# Mutating a minibinder against a LuxR-type transcriptional regulator

The target was the LuxR C-terminal-related transcriptional regulator from Romboutsia sedimentorum.

Target sequence: MGILIVSDSFIVRDALYYMFNKKYGMETKILASNFLDLEKNLKKIEISKVNCMILDIEKENMKYIEFMKDDICENKIVVLDLHRSKEVCATSIKQGVDGYILNIAEKEEFMDKVNSIIEKGKKFYDIDLLQNILQDEYVECETLTNRENEILEEVGKGYSNKEIAKHLYITEYTVKKHISSILLKLNLRSRKNIIIYFKEKYSEKCANL

Starting binder sequence: SLEDEMSELLESFLRKIKAWMSGGRGEEERAELKAQLEVLLPKMREVERLQREEKRRRKSGDHHHHHQ

In silico complex, binder last:
Amino acid sequence: MGILIVSDSFIVRDALYYMFNKKYGMETKILASNFLDLEKNLKKIEISKVNCMILDIEKENMKYIEFMKDDICENKIVVLDLHRSKEVCATSIKQGVDGYILNIAEKEEFMDKVNSIIEKGKKFYDIDLLQNILQDEYVECETLTNRENEILEEVGKGYSNKEIAKHLYITEYTVKKHISSILLKLNLRSRKNIIIYFKEKYSEKCANL
Amino acid sequence: SLEDEMSELLESFLRKIKAWMSGGRGEEERAELKAQLEVLLPKMREVERLQREEKRRRKSGDHHHHHQ
């Protein structure tokens, strides 16, 4: 039986380690890691013996929600979103995590939420951000328009703006505008990053067909 | 129990909003989700409030001294 705490903040990691070790340490192994070390050491950490993972998530590392969900059969996943990101909230819902918590300012309330997830198998979500998600018709950071998806695919195949414009019957100026929108929505800095993003995101689907 | 009812409503809501996000994001389904959230929010806040009151009573030793 084990609890794994993952945070790139040493303050958050150490505080959570202390709290859970004090409460559970007699009967439960408490582990703490940053995300880079977690990736490197997955085999050394017997993930099948971890009952609960507590992930301190930001927009930049929310890929780890999906990553840990795919590698774990029966473990509970609790996401801490201390920066109140709609993107982290939406991803947590899509991946079906067991807990989604926006702050840890009230120690006893936080521990009660996590205890309910571990011991009673209940889900807990702070739902404050869900109203904002429902008011918006789309999640801008993860949702590309149909045209933007077409352009993303063409860029991923290595076509120039001129070739894309010809293929899609639009101007090069319009292609550049869509690429700029794609960069903003995917939080990418350049066209080269779109190619890398496309290969990473769709490589499994594009292999040998 | 209120906690059990709230938990069941939350899990049902989470399944539905996940499906809505993954599908066509239809306006009719969005309106249903908004209505469900309006019911769920006050229930969750009431559960949290009752839990805080119960903890205060246990810590103060007042749990059984209040008139019924």
């Amino acid at each position: 039986m084990g609890i794994l705490i993952v945070s790139d903040s040493f303050i958050v990691r150490d505080a959570l380690y202390y709290m859970f070790n004090k409460k559970y340490g007699m009967e439960t192994k408490i582990l703490a890691s940053n995300f880079l070390d977690l990736e490197k050491n997955l085999k050394k950490i017997e993930i099948s013996k971890v009952n609960c993972m507590i992930l301190d998530i930001e927009k930049e590392n929310m890929k780890y929600i999906e990553f840990m969900k795919d590698d774990i059969c029966e473990n509970k996943i609790v996401v801490l979103d201390l920066h109140r990101s709609k993107e982290v909230c939406a991803t947590s819902i899509k991946q079906g995590v067991d807990g989604y918590i926006l702050n840890i300012a009230e120690k006893e309330e936080f521990m009660d939420k996590v205890n309910s997830i571990i011991e009673k198998g209940k889900k807990f979500y702070d739902i404050d951000l869900l109203q904002n998600i429902l008011q918006d018709e789309y999640v801008e950071c993860e949702t590309l328009t149909n045209r933007e998806n077409e352009i993303l695919e063409e860029v991923g195949k290595g076509y120039s703006n001129k070739e894309i414009a010809k293929h899609l019957y639009i101007t090069e100026y319009t292609v550049k505008k869509h690429i700029s929108s794609i960069l903003l929505k995917l939080n990418l800095r350049s066209r080269k990053n779109i190619i890398i993003y496309f290969k990473e995101k769709y490589s499994e689907k594009c292999a040998n067909l | 129990s209120l906690e059990d009812e709230m938990s069941e409503l939350l899990e049902s809501f989470l399944r539905k909003i996940k499906a809505w996000m993954s599908g066509g994001r239809g306006e009719e389904e969005r309106a249903e989700l908004k209505a469900q959230l309006e019911v769920l929010l006050p229930k969750m806040r009431e559960v949290e409030r009752l839990q805080r009151e119960e903890k205060r009573r246990r810590k103060s030793g007042d749990h059984h001294h209040h008139h019924q």

All structures and binding outcomes described here were predicted by computation, not measured.

## L10F

The first candidate changed binder Leu10, which rested against target Phe124 from helix 1. According to the prediction, L10F made the binder worse at holding the target, and it was dropped. The new ring reached target Tyr125, Ile127 and Leu130 instead, while binder Phe13, Ile17 and Leu37 each lost a hydrophobic contact. The larger side chain probably crowded its neighbours.

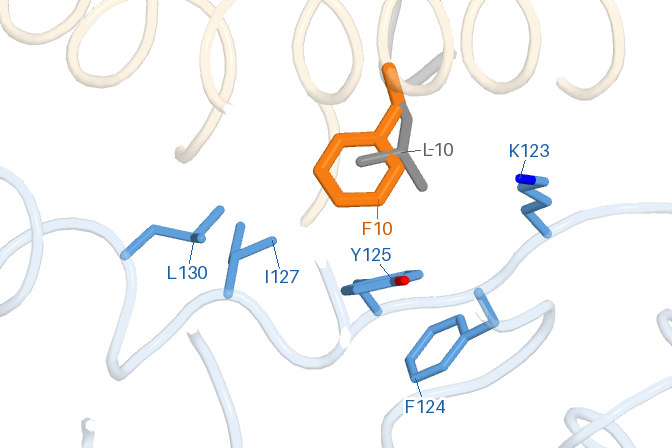
L10F beside target Phe124, Tyr125, Ile127 and Leu130, with the old side chain gray, the new one orange and target residues blue. Each close-up shows one of several predicted models, with close polar atoms joined by dashes; the text goes by what most predictions agree on, which may be fewer bonds.

## S7D+R45E+E48H+K59W

Binder Ser7 grazed target Lys122. On helix 2, Arg45 and Lys59 formed salt bridges with target Asp128 and Glu108, and Glu48 lay near the like-charged Asp126.

The computed call was worse binding, so the starting binder remained the parent sequence. Asp7 paired with Lys122, but binder Asp4 lost that same partner, and none of the new helix 2 residues held the target. The surrendered salt bridges probably outweighed the gain.

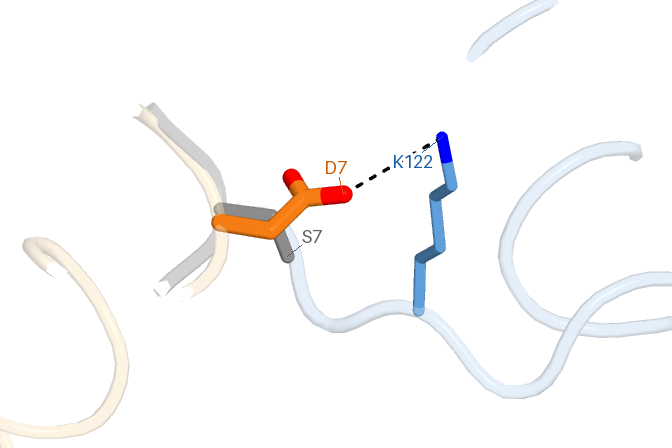
S7D beside target Lys122.

## E3Q+S7Q+R30I+R52K

Binder Glu3 and Ser7 both brushed target Lys122. Arg30 lay against target Leu134 and hydrogen-bonded to its backbone, while Arg52 leaned on target Glu109 and formed a salt bridge with it.

With these mutations introduced, the predicted verdict was impairment, and they were discarded. The binder shifted position. Gln7 gained a hydrogen bond to the backbone of target Lys123, and Lys52 kept the salt bridge, but Ile30 hardly reached Leu134. Isoleucine has no side-chain hydrogen-bond donor, which may explain part of the loss.

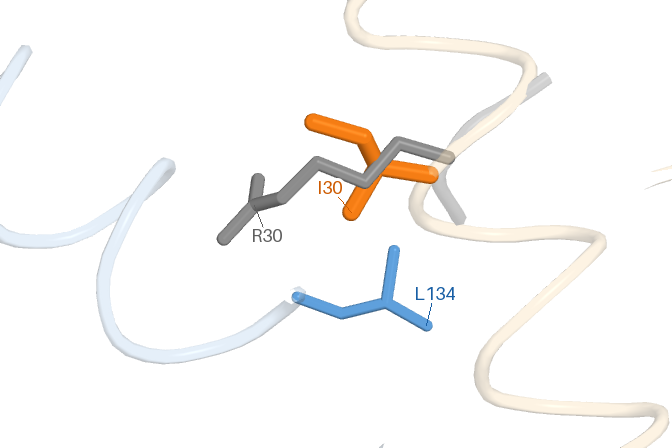
R30I near target Leu134, with the old binder superimposed on the new pose.

## Q51N+K55R

On binder helix 2, Gln51 had no lasting partner, and Lys55 formed a salt bridge with target Asp112. Q51N+K55R was predicted to be beneficial for binding, and this candidate became the parent sequence.

Arg55 kept the salt bridge and also lay against target Glu108, while Asn51 skimmed Asp112. Arginine's broad, charged tip plausibly suited this acidic patch, although the two mutations were never separated.

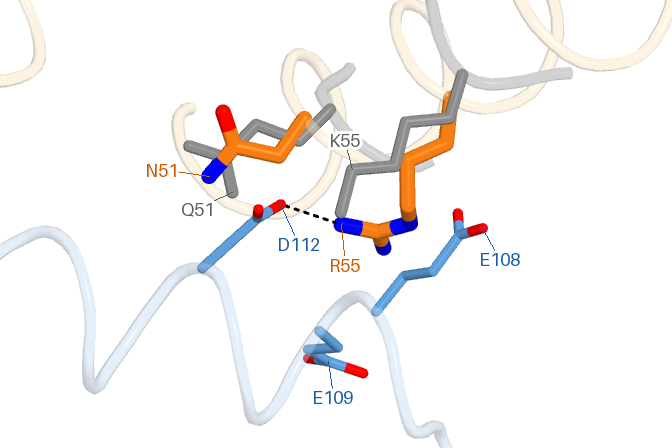
K55R and Q51N beside target Glu108, Glu109 and Asp112.

## K18T+W20I

On binder helix 1, Lys18 lay along target Lys94 and hydrogen-bonded to its backbone, and Trp20 covered target Leu134. The model's output was severely impaired binding, and the pair was rejected.

Thr18 only grazed target Ile93 and Lys94, and Ile20 lost hold of the target. The binder moved, and its Met21 came away from Ile93 and Lys94. The shorter side chains probably lacked the necessary reach, a loss that new salt bridges from binder Arg58 did not offset.

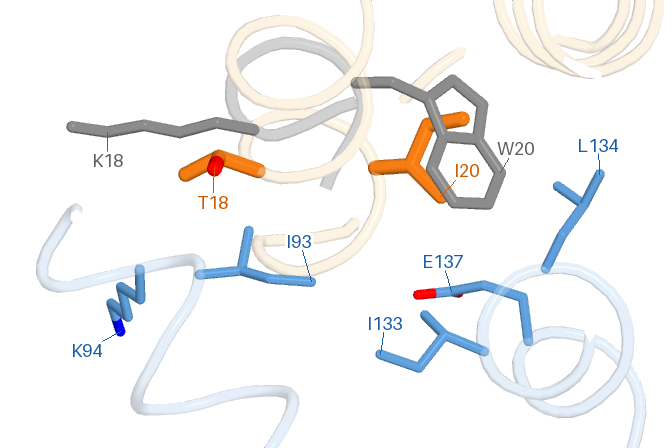
K18T and W20I near target Ile93, Lys94, Ile133 and Leu134.

## L41R

Binder Leu41, on helix 2, touched target Ile127. The L41R form was predicted to grip the target more tightly and took over as the parent sequence.

Arg41 still touched Ile127; elsewhere, binder Leu10 gained target Tyr125 and binder Phe13 lost target Leu134. These exchanges do not clearly explain the improvement, but arginine can keep a hydrophobic contact through its stem while offering a polar tip to water or nearby groups.

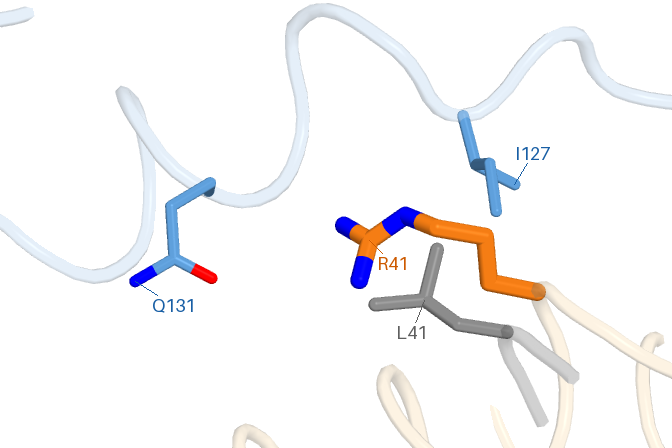
L41R beside target Ile127 and Gln131.

## E3D+N51D+R52G+R55K

Binder Glu3 now hydrogen-bonded to target Ser116 and paired with Lys120. At the target's acidic patch, binder Asn51 skimmed Asp112, Arg52 paired with Glu109, and Arg55 bridged Glu108 and Asp112.

According to the prediction, this candidate was far worse at holding the target, and it was set aside. Asp3 switched to target Lys122, Asp51 and Gly52 had no stable partners, and Lys55 only brushed the patch. Removing positive charge and adding negative charge probably undermined the attraction, and glycine may also have loosened the helix.

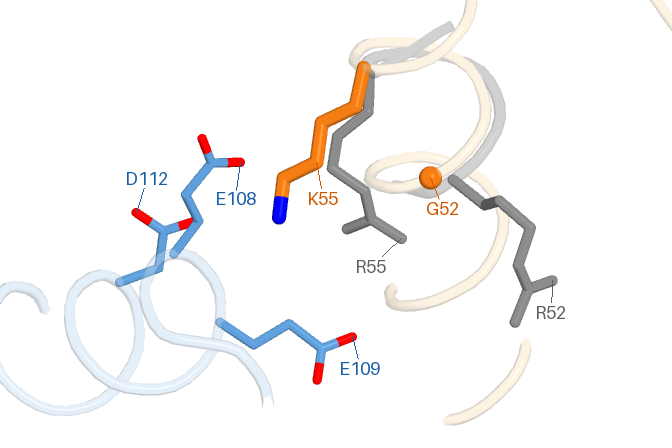
R55K and R52G near target Glu108, Glu109 and Asp112, with the old binder superimposed on the new pose.

## R30M+L40E

Binder Arg30 touched target Leu134 and hydrogen-bonded to its backbone, while Leu40 lightly contacted target Ile127. The computed call was much worse binding, leaving the parent sequence in place.

Met30 stayed against Leu134 without the hydrogen bond, Glu40 made no lasting contact, and binder Phe13 lost target Leu130. Either the missing bond or a new charge beside the hydrophobic surface could have been responsible.

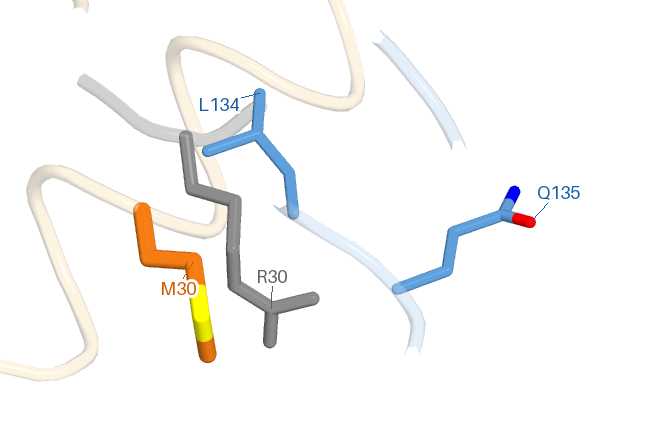
R30M beside target Leu134 and Gln135.

## I17M+E38D

Binder Ile17 sat against target Ile93 and Leu134, whereas Glu38 had no regular partner. With both mutations introduced, the predicted verdict was essentially no change, and they were not kept.

Met17 preserved those contacts and added target Ile133, while Asp38 stayed unengaged. Position 17 apparently tolerated another hydrophobic side chain, but touching more residues brought no evident advantage.

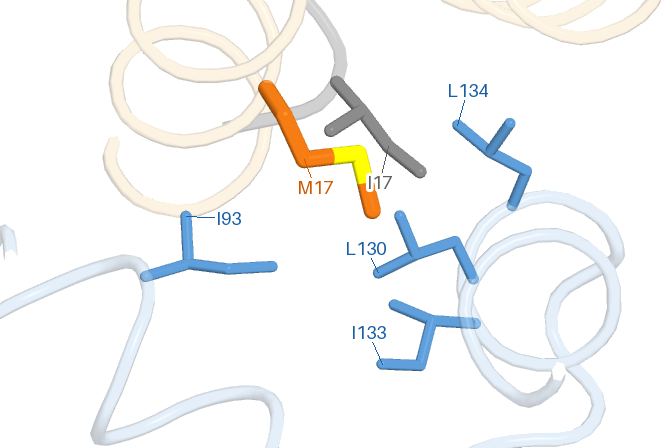
I17M among target Ile93, Leu130, Ile133 and Leu134.

## Q68H

Gln68, the binder's last residue, made no persistent contact with the target. Relative to the parent sequence, Q68H was predicted to be neutral and was not adopted. His68 was equally detached, as might be expected of a tail outside the interface.

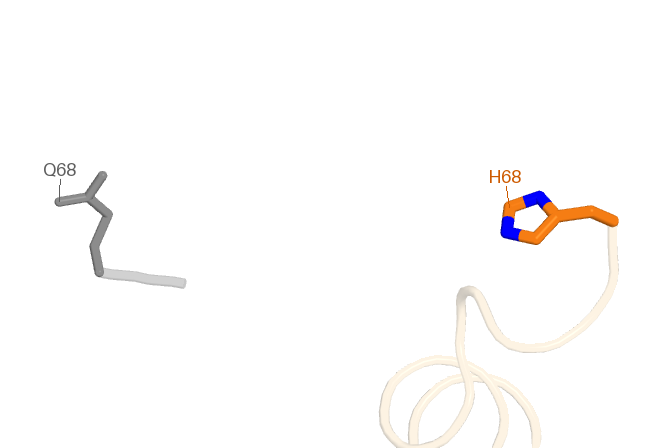
Q68H with the old binder superimposed on the new pose and no target residue close enough to draw.

## K34L

Binder Lys34, on helix 2, rested against target Leu134. The model's output for K34L was practically unaltered binding, so the parent sequence stayed. Leu34 made the same contact, suggesting that lysine's hydrocarbon stem had already been doing the job and that its charge mattered little.

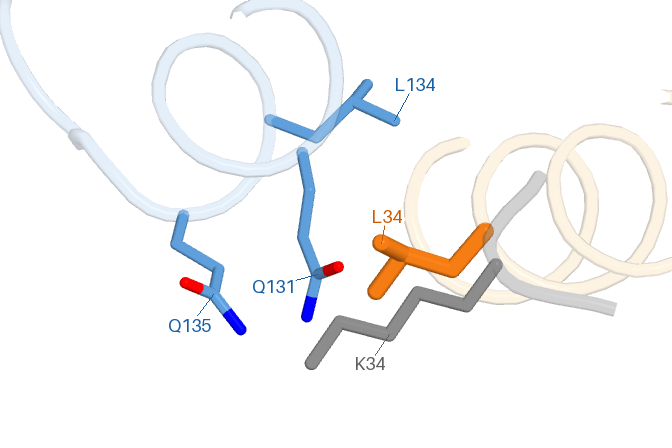
K34L beside target Gln131, Leu134 and Gln135.

## M6R+K34L+S60R+H63K

This candidate combined the mutation of binder Lys34, beside target Leu134, with changes to Met6, Ser60 and His63, none of which regularly touched the target. This form was predicted to grip more tightly and became the parent sequence.

Arg6 reached target Phe124, Leu34 stayed on Leu134, and binder Glu11 gained a hydrogen bond to the backbone of target Lys123. Arg60 and Lys63 remained unengaged. Since K34L alone had been neutral, the new helix 1 contacts were a plausible explanation, but M6R was not isolated, and the added positive charge may have contributed.

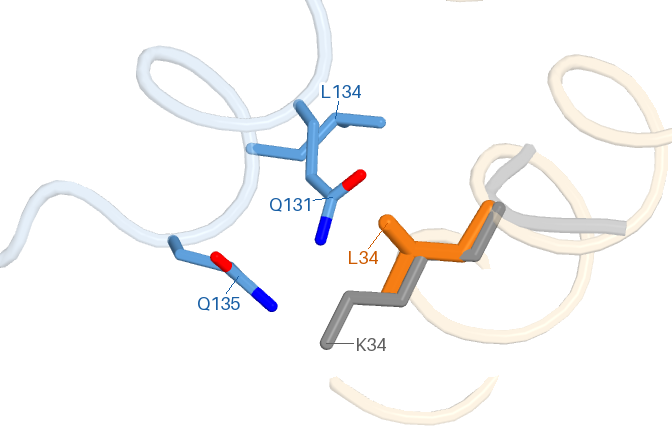
K34L, one of this candidate's mutations, beside target Gln131, Leu134 and Gln135.

## L14A+M44L

Binder Leu14 touched target Tyr125, and Met44 spanned target Phe124 and Ile127. According to the prediction, L14A+M44L made the binder worse at holding the target, and it was dropped.

Ala14 still met Tyr125, but Leu44 reached only Ile127. Binder Leu10 also lost Tyr125, and Glu11 lost its backbone hydrogen bond. The shorter side chains probably filled the hydrophobic centre less completely.

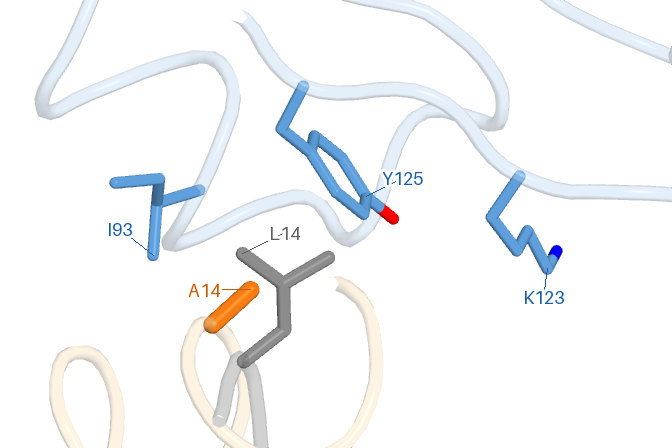
L14A near target Ile93, Lys123 and Tyr125.

## R30K+L33F+L34Y+R55L

Binder Arg30, Leu33 and Leu34 surrounded target Leu134, with Arg30 bonded to its backbone. Arg55 lay against target Glu108 and paired with Asp112. The computed call was worse binding, and the candidate was discarded.

Lys30 kept the hydrogen bond but not the close packing. Both aromatic rings touched Leu134, while binder Leu37 lost target Ile127. Leu55 retained Glu108 but could not form a salt bridge. That lost charge pairing and a poorer fit around Leu134 were both possible causes.

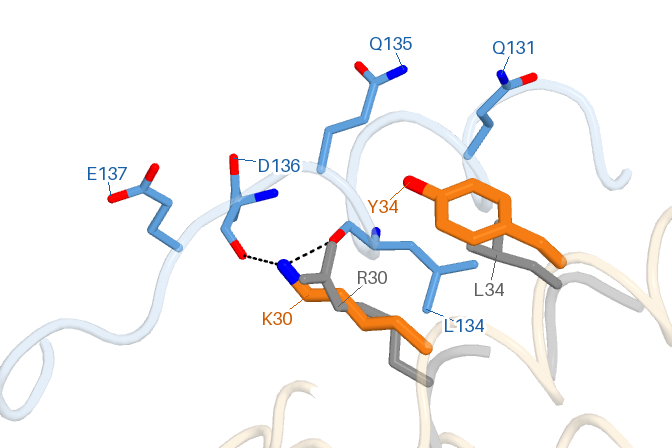
R30K and L34Y near target Gln131, Leu134 and Gln135.

## L2V

Binder Leu2, at the start of helix 1, had no consistent target partner. With L2V introduced, the predicted verdict was no appreciable change, and the parent sequence was retained. Val2 also stayed clear of the target, which probably explained the indifference.

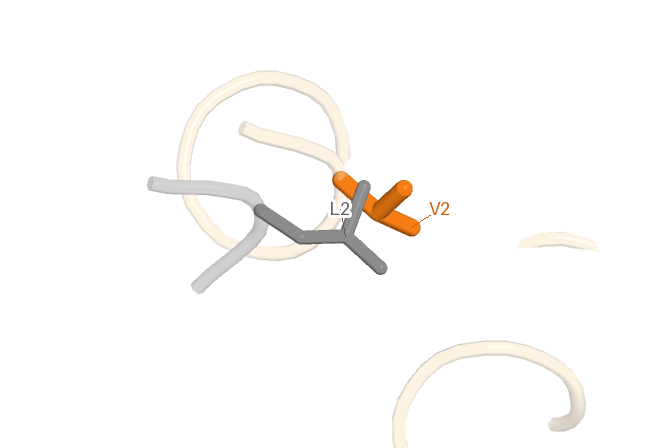
L2V, with no target residue close enough to draw.

## E11D+L33Y+M44R+R55L

Binder Glu11 touched target Lys123 and hydrogen-bonded to its backbone. Leu33 met target Leu134, Met44 spanned Phe124 and Ile127, and Arg55 engaged Glu108 and Asp112.

Together, the mutations were predicted to be highly detrimental and were rejected. No reliable binding arrangement emerged, so the new contacts could not be read. Placing a charge in the hydrophobic centre while removing one from the acidic patch may have been costly.

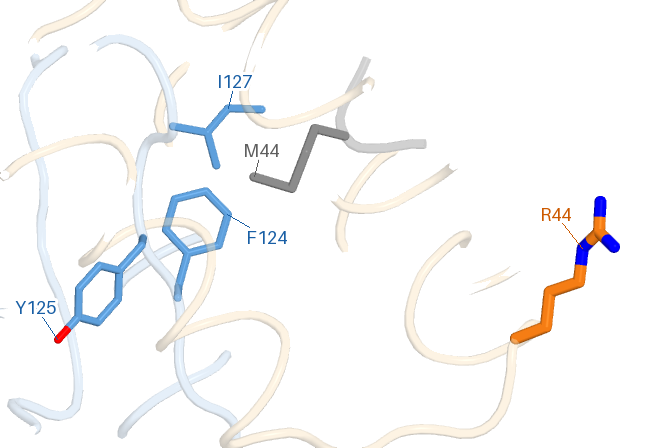
M44R near target Phe124, Tyr125 and Ile127, with the variant superimposed on the earlier design's pose.

## E11D

This candidate changed only binder Glu11, the partner of target Lys123. The model's output was roughly unaltered binding, and the mutation was not carried forward.

The shorter Asp11 lost the hydrogen bond and only grazed Lys123. That bond therefore seemed dispensable, and E11D by itself was unlikely to explain the previous candidate's large loss.

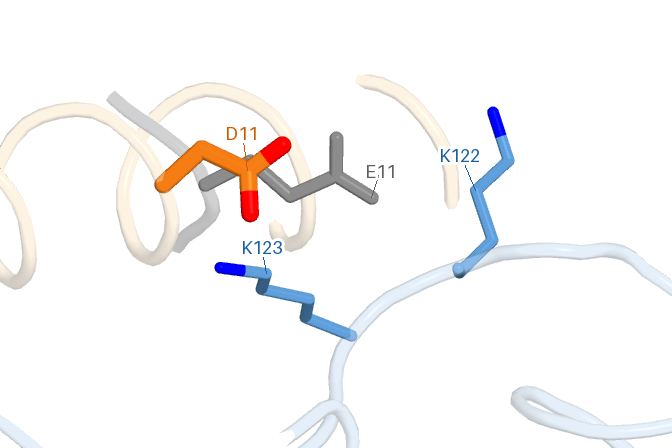
E11D beside target Lys122 and Lys123.

## Q68H

The binder's terminal Gln68, still free of the target, was mutated again in the newer parent sequence. This form was predicted to grip about as tightly and was not kept. His68 again found no partner, consistent with a position remote from the interface.

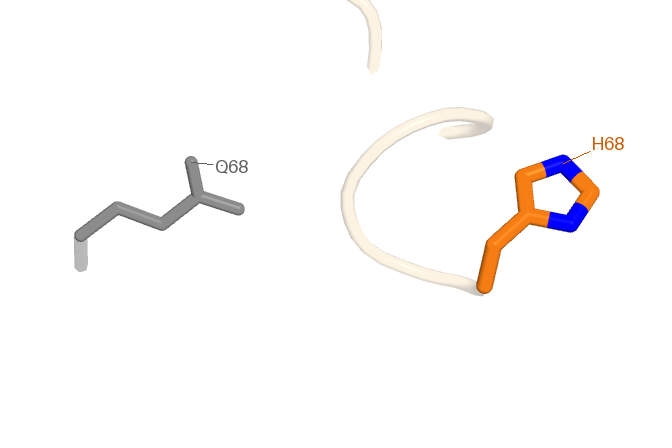
Q68H with the old binder overlaid on the new pose and no target residue within drawing range.

## The final design

The best design carried M6R+K34L+L41R+Q51N+K55R+S60R+H63K. It was predicted to bind far better than the starting binder, with a confidently modelled interface in which Arg41 also hydrogen-bonded to target Gln131.

Final binder sequence: SLEDERSELLESFLRKIKAWMSGGRGEEERAELLAQLEVLRPKMREVERLNREERRRRKRGDKHHHHQ

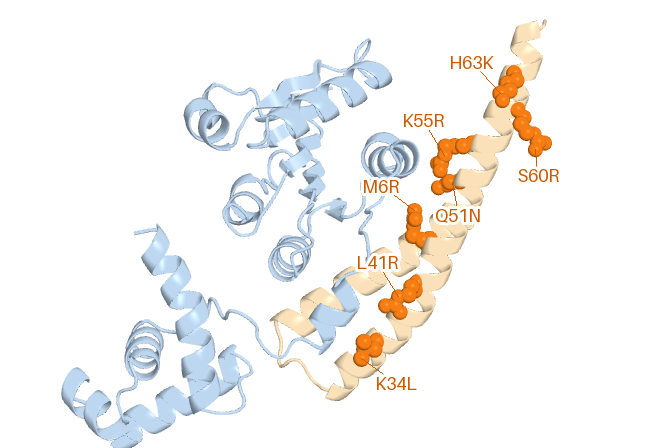
The whole final complex, with the target pale blue, the binder pale orange and side chains that differ from the start as orange spheres.

## What the predictions favored for this target

The predictions favored a closely fitted hydrophobic centre. Binder Leu10, Phe13, Leu14, Leu37, Leu40 and Met44 covered target Phe124, Tyr125, Ile127 and Leu130, while binder Ile17, Trp20, Met21, Leu33 and Leu34 met the surface around target Ile93 and Leu134. Position 17 accepted methionine, and position 34 took lysine or leucine.

At the edges, the favored side chains were long and positively charged. Binder Lys18 and Arg30 reached the target backbone at Lys94 and Leu134, Arg6 lay against target Phe124, and Arg41 joined target Ile127 and Gln131. Binder Arg52 and Arg55 faced the target's acidic Glu108, Glu109 and Asp112. Conversely, the binder's acidic Glu3 and Asp4 paired with target Lys120 and Lys122.

The predictions argued against phenylalanine at binder position 10. They also disfavored shortening residues 14, 18, 20 and 44, placing charges at 40 or 44, and replacing the arginines at 30, 52 and 55, although those lessons came from combined mutations and were less certain. The substitutions tried at positions 2 and 68 made little predicted difference.